Side-chain swaps in a nanobody against an XRE family regulator

The target is a DNA-binding XRE family transcriptional regulator from Anaeroplasma bactoclasticum.

Target sequence: MRAGTISSIFIGQRIKDLRKNNNETIKDLSKVLNVSEATIYSWEAGQRIPRLELLVNICNKYHVSLDSFVFYEN

Starting nanobody, numbered sequentially along the chain: QVQLVESGGGLVQAGGSLRLSCAASGITSSRTAMAWYRQDPGKQRALVARILSDGSAFYDDSVKGRFTISRDNAKNTVHLQMNSLKPEDTAVYYCNAYDFSTPRFYWGQGTQVTVSS

The predicted pose of the binder on its target:
Amino acid sequence: MRAGTISSIFIGQRIKDLRKNNNETIKDLSKVLNVSEATIYSWEAGQRIPRLELLVNICNKYHVSLDSFVFYEN
Amino acid sequence: QVQLVESGGGLVQAGGSLRLSCAASGITSSRTAMAWYRQDPGKQRALVARILSDGSAFYDDSVKGRFTISRDNAKNTVHLQMNSLKPEDTAVYYCNAYDFSTPRFYWGQGTQVTVSS
């Protein structure tokens, strides 16, 4: 895993981007991850970061690496 | 400015092969996942294969063992080698990039693949 910083804003935007690219509503993703729609909204707004278990589930679902998904750094 | 340009589509007989290429400009490969999607008539685009900047790849089950995605980071190109083609592989194939740094998706214009029986 490459060293870097974490940005709740970038993580939230990445969730929104991946969800929309997969043609999923917030309701769709909330059912898949077994969390409330309000939780998805808070993540996508950058107000909260999903806990590690959910970050892994999101990355597996969308077939992206956790390193690229989580970190904001060159 | 990011641009993705696909090539290599066409008409081929069942059992044949095609190699799709996507030339990307304006992308840094260290922060970008590249992919091929396909769109069947009347349906939404679906992921066929994705390749990450470290070279790890994912394939939809329907193409595993027949298709191979590869990338050349120095040239900012991605390829899809399509072997053992079937009529059900007929679709418009799109190159796709996700730059995690911006973050933003980018799409190509698409290239038609037609597999005749």
């Amino acid at each position: 895993m490459r060293a870097g910083t974490i940005s709740s804003i970038f993580i939230g935007q990445r969730i929104k981007d991946l969800r929309k690219n997969n043609n999923e509503t917030i309701k769709d993703l909330s059912k898949v991850l077994n969390v409330s729609e309000a939780t998805i909204y808070s993540w996508e707004a950058g107000q909260r970061i999903p806990r590690l278990e959910l970050l892994v589930n999101i990355c597996n679902k969308y077939h992206v690496s956790l390193d690229s998904f989580v970190f904001y750094e060159n | 400015q990011v641009q993705l340009v696909e090539s290599g589509g066409g008409l081929v007989q069942a059992g044949g092969s095609l190699r799709l290429s996507c030339a990307a400009s304006g992308i840094t490969s260290s922060r970008t996942a590249m992919a091929w999607y396909r769109q069947d008539p009347g349906k939404q685009r679906a992921l066929v294969a994705r390749i990450l900047s470290d070279g790890s790849a994912f394939y939809d089950d329907s193409v595993k063992g027949r298709f191979t995605i590869s990338r050349d980071n120095a040239k900012n190109t991605v390829h899809l080698q399509m072997n053992s083609l079937k009529p059900e592989d007929t679709a418009v194939y799109y190159c796709n990039a996700y730059d995690f740094s911006t973050p933003r998706f980018y799409w190509g214009q698409g290239t038609q693949v037609t597999v005749s029986s």

All structures and outcomes here come from computation, not from experiment.

Q: Does the nanobody bind the target better with F58L and Y98R?

A: No, it is predicted to bind far worse. In the parent sequence, the best design so far, F58 in CDR2 rests against target H63, while Y98 in CDR3 lies on target R14 and D17 and hydrogen-bonds to D17. The variant has no reliable bound structure. An arginine beside target R14 may be repelled, though either swap could be responsible.

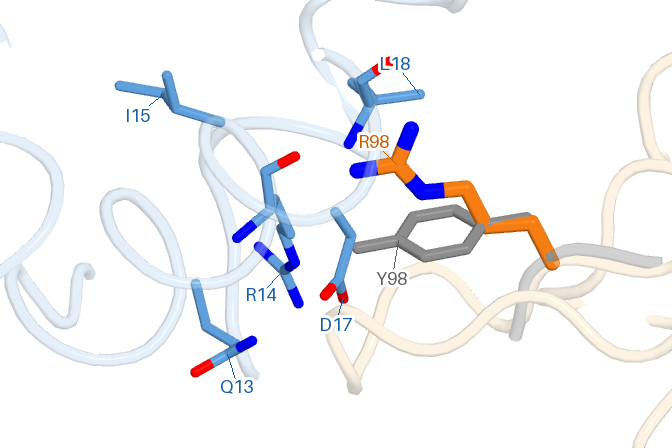
Y98R overlaid on the parent's pose near target R14 and D17, with the old side chain gray, the new one orange and target residues blue. In every panel, a dashed line is a polar contact in that particular model; the text counts only contacts that most of the models share.

Q: Claim: the variant with Y98R and F100Y is a better binder than the parent sequence. Agree or disagree?

A: Disagree; its modelled binding is much worse. F100 in CDR3 nestles among target R14, V64, S68 and F69, and its backbone hydrogen-bonds to R14. The variant cannot be placed with confidence. An added hydroxyl may suit that partly hydrophobic patch poorly, but Y98R, shared with the previous trial, could also explain the loss.

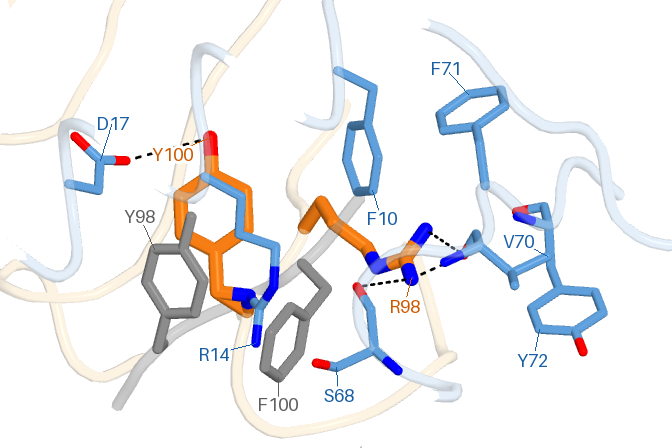
F100Y and Y98R, with target residues including R14, D17 and S68.

Q: Does S101N reduce how well the binder holds onto the target?

A: No, the predicted hold becomes firmer. S101 in CDR3 only grazes target F10 and R14, whereas asparagine hydrogen-bonds to the backbone of target E73. The longer amide side chain probably reaches a partner that serine cannot. S101N joins the parent sequence.

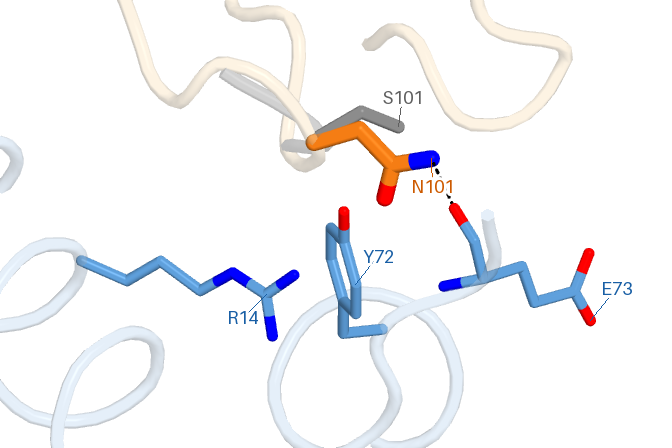
S101N beside target R14, Y72 and E73.

Q: Is binding better with R50Y and F100I?

A: No, it is computed to be far worse. R50 in CDR2 leans on target H63 in the parent, and F100 sits against target V64 and F69. No convincing complex emerges after the swaps. Isoleucine is hydrophobic but lacks a flat ring, and tyrosine replaces a flexible, charged chain with a rigid one, so either could spoil the fit.

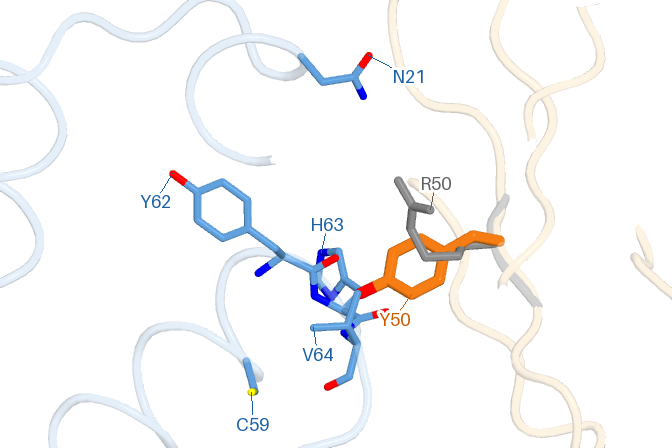
R50Y superimposed on the parent's pose, near target Y62, H63 and V64.

Q: Claim: the R104K variant binds better than the parent sequence. Agree or disagree?

A: Disagree; the prediction is about equal. Arginine and lysine at this CDR3 position both just brush target D17. Keeping the positive charge at the edge of the interface apparently changes little, and the parent retains R104.

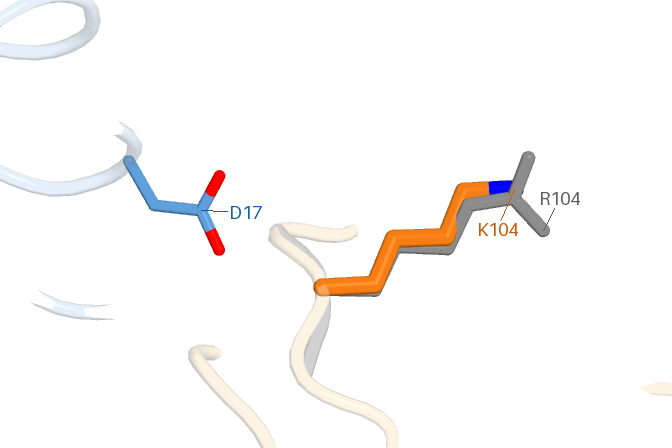
R104K next to target D17.

Q: Does N101Y loosen the binder's hold?

A: Yes, the expected hold is greatly reduced. The parent's N101 hydrogen-bonds to the backbone of target E73, while the tyrosine variant finds no dependable binding position. A bulky ring probably cannot reproduce the geometry of the small amide.

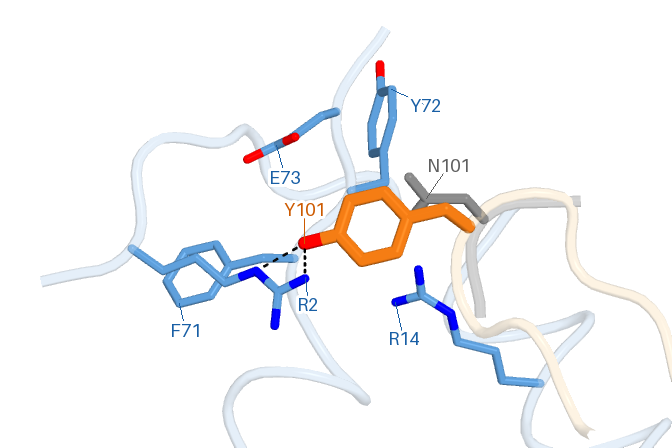
N101Y among target R14, F71, Y72 and E73.

Q: Does the nanobody bind better with R31T and R50K?

A: Yes, predicted binding improves. R31 in CDR1 forms salt bridges with target D67 and E73, touches S68 and hydrogen-bonds to the backbone of F71. Threonine keeps only a faint contact with E73. Meanwhile, where R50 rests on target H63, lysine hydrogen-bonds to the backbone of target Y62.

That bond may help, but the contacts do not explain why giving up so much at position 31 is tolerated. Both swaps are carried forward.

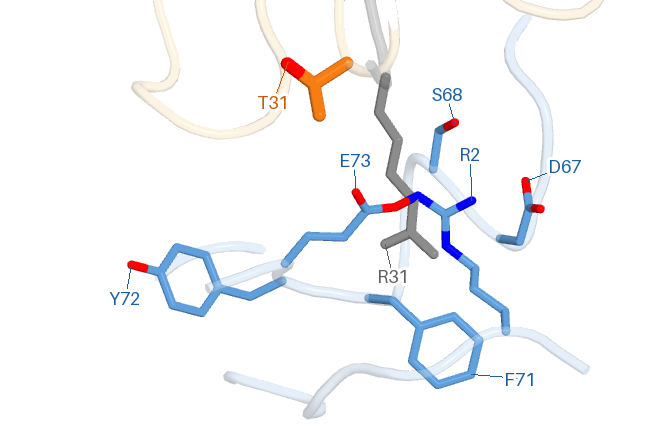
R31T with target D67, S68, F71 and E73.

Q: Claim: K50S with F100S makes a better binder than the parent sequence. Agree or disagree?

A: Disagree; it is modelled as far worse, with no trustworthy bound arrangement. Serine is probably too short to reach the backbone of target Y62 as K50 does, and too small and polar to cover target V64 and F69 as F100 does.

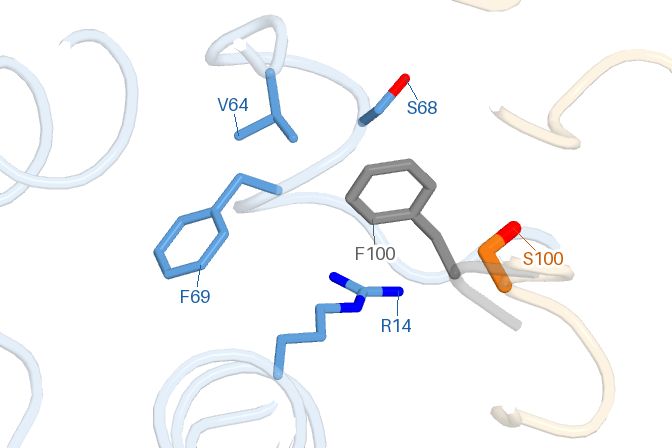
F100S laid onto the parent's pose, facing target R14, V64, S68 and F69.

Q: Do F58S and F100D weaken the hold on the target?

A: Yes, the computed hold drops sharply. The swaps remove the rings that meet target H63 and the patch around target F69, and the variant's placement is uncertain. Burying aspartate against hydrophobic residues is generally costly, and nearby target R14 may not compensate.

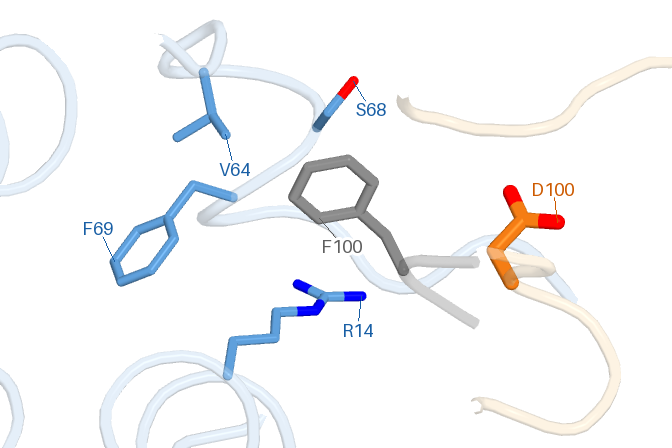
F100D mapped onto the parent's pose beside target R14, V64, S68 and F69.

Q: Is the target bound better with L52Y and F100D?

A: No, the prediction is much worse. L52 in CDR2 fits against target V64 and S65, where tyrosine may be too bulky, and F100D again puts a charge in place of a hydrophobic ring. With no credible structure for the variant, both explanations remain inferences.

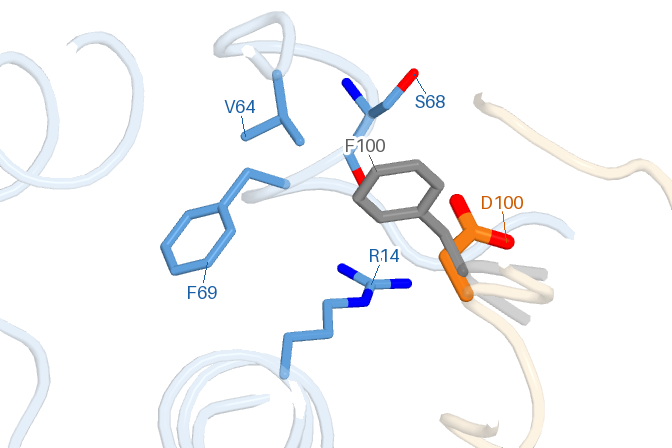
F100D from this pair, overlaid on the parent's pose near target R14, V64, S68 and F69.

Q: Claim: the variant with F100Q and N101L outbinds the parent sequence. Agree or disagree?

A: Disagree; it is expected to bind far worse, and no clear binding mode appears. Glutamine brings a polar amide to target V64 and F69, while leucine's side chain cannot make asparagine's hydrogen bond to target E73. Each position seems to receive the chemistry that suits its neighbour.

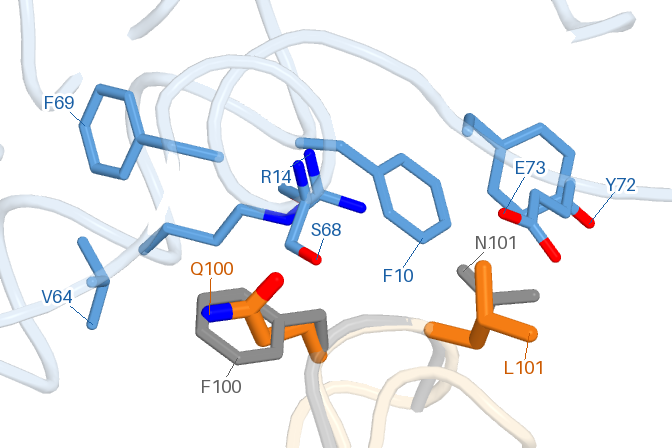
F100Q and N101L set on the parent's pose, with target V64, F69, Y72 and E73.

Q: Now that the parent carries T31 and K50, does N101Y reduce the hold?

A: Yes, the predicted hold is again much weaker. N101 touches target Y72 and E73 and bonds to the E73 backbone. Tyrosine lies against target F71, Y72 and E73 without that hydrogen bond, and binder L52 loses contact with target S65. The ring's packing appears to be a poor trade for the polar link.

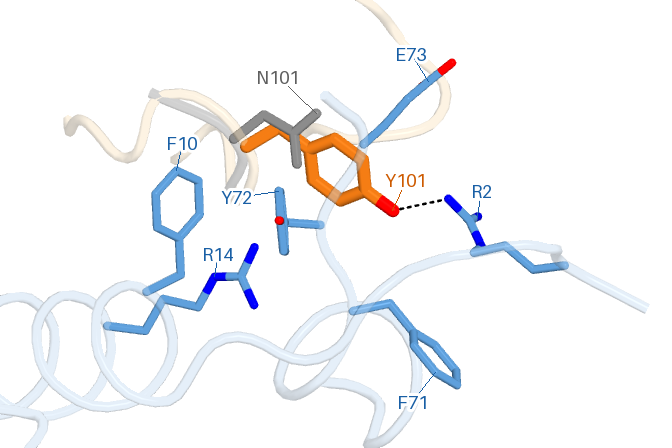
N101Y alongside target F10, F71, Y72 and E73.

Q: Does the nanobody bind better with A33D and F58Y?

A: Yes, modelled binding is better. A33 in CDR1 makes no consistent target contact, while aspartate lightly touches target H63 and V64. Y58 rests on target H63 as phenylalanine does. Elsewhere, binder K50 gains a hydrogen bond to the backbone of target H63, and framework residue Q44 loses one to target N23.

The aspartate might help orient K50 through its negative charge, but neither swap is tested alone. Both enter the parent sequence.

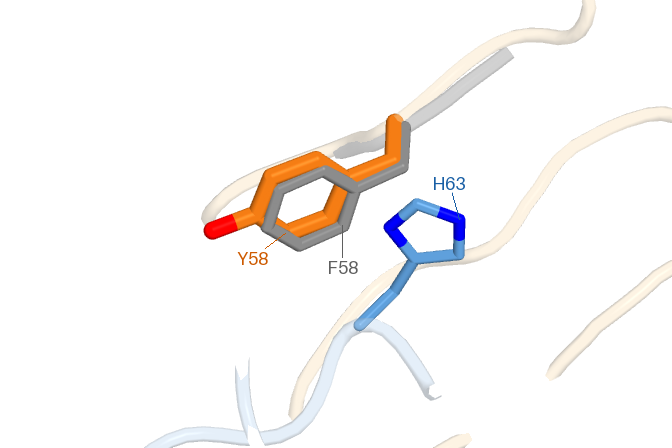
F58Y beside target H63.

Q: Claim: D33L with F100R improves on the parent sequence. Agree or disagree?

A: Disagree; computed binding is far worse, and the complex is too uncertain to read. Arginine at position 100 would bring positive charge close to target R14 and remove the ring from V64 and F69. Losing the binder's aspartate near target H63 may also matter.

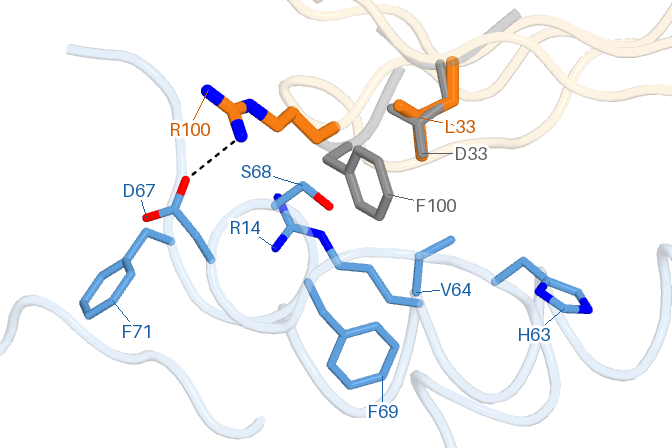
F100R and D33L with target R14, H63, V64 and F69.

Q: Do L52Y and F100I lessen the binder's grip?

A: Yes, the predicted grip is far weaker, with no well-defined docking position. Both L52 and F100 touch target V64 in the parent, so enlarging one and reshaping the other may disrupt a shared surface.

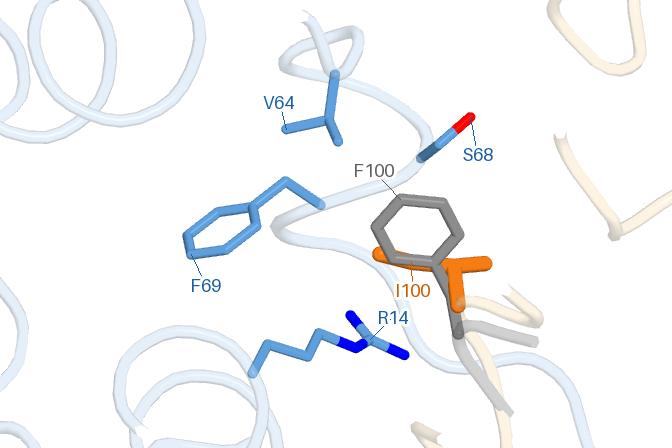
F100I near target R14, V64, S68 and F69.

Q: Is binding better with S53H and P103K?

A: No, it is expected to be much worse. S53 in CDR2 skims target S68, and P103 in CDR3 sits against target F10, Q13 and R14. The variant yields no reliable complex. Lysine could loosen a loop that proline stiffens or be repelled by target R14, and histidine could add crowding.

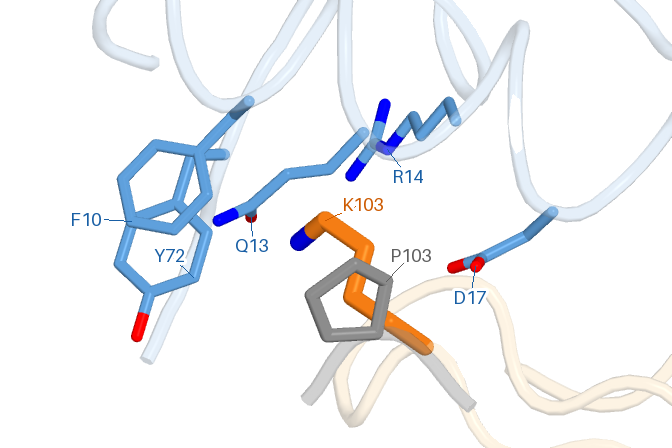
P103K with target F10, Q13, R14 and D17.

The best design overall carries R31T, A33D, R50K, F58Y and S101N. It is predicted to bind far better than the starting nanobody, with a confidently modelled interface.

Final sequence: QVQLVESGGGLVQAGGSLRLSCAASGITSSTTDMAWYRQDPGKQRALVAKILSDGSAYYDDSVKGRFTISRDNAKNTVHLQMNSLKPEDTAVYYCNAYDFNTPRFYWGQGTQVTVSS

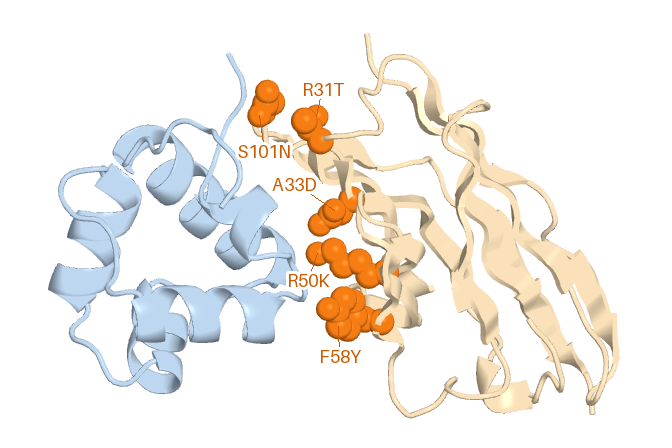
The whole final complex, with the target pale blue, the binder pale orange and the side chains that differ from the start as orange spheres.

The predictions favor a binder whose CDR3 presents rings to the target's helices: Y98 on target R14 and D17, F100 among R14, V64, S68 and F69, P103 on F10, Q13 and R14, and F105 on D17, L18 and N21. At binder position 101 they favor asparagine, which reaches the backbone of target E73 and is the only gain traced to a single swap.

In CDR2, the favored combination is K50 bonding to the backbone of target Y62 and H63, L52 on V64, and Y58 on H63, accompanied by T31 and D33 in CDR1. Framework residues Y37 and Q44 meet target N21 and N23, though they, like F105, are never varied.

The predictions argue against tyrosine at binder position 101. They also disfavor every variant that replaces F100, puts a positive charge at 98 or 103, removes the ring at 58, or places tyrosine at 52, although those swaps always come in pairs, so their individual costs remain uncertain.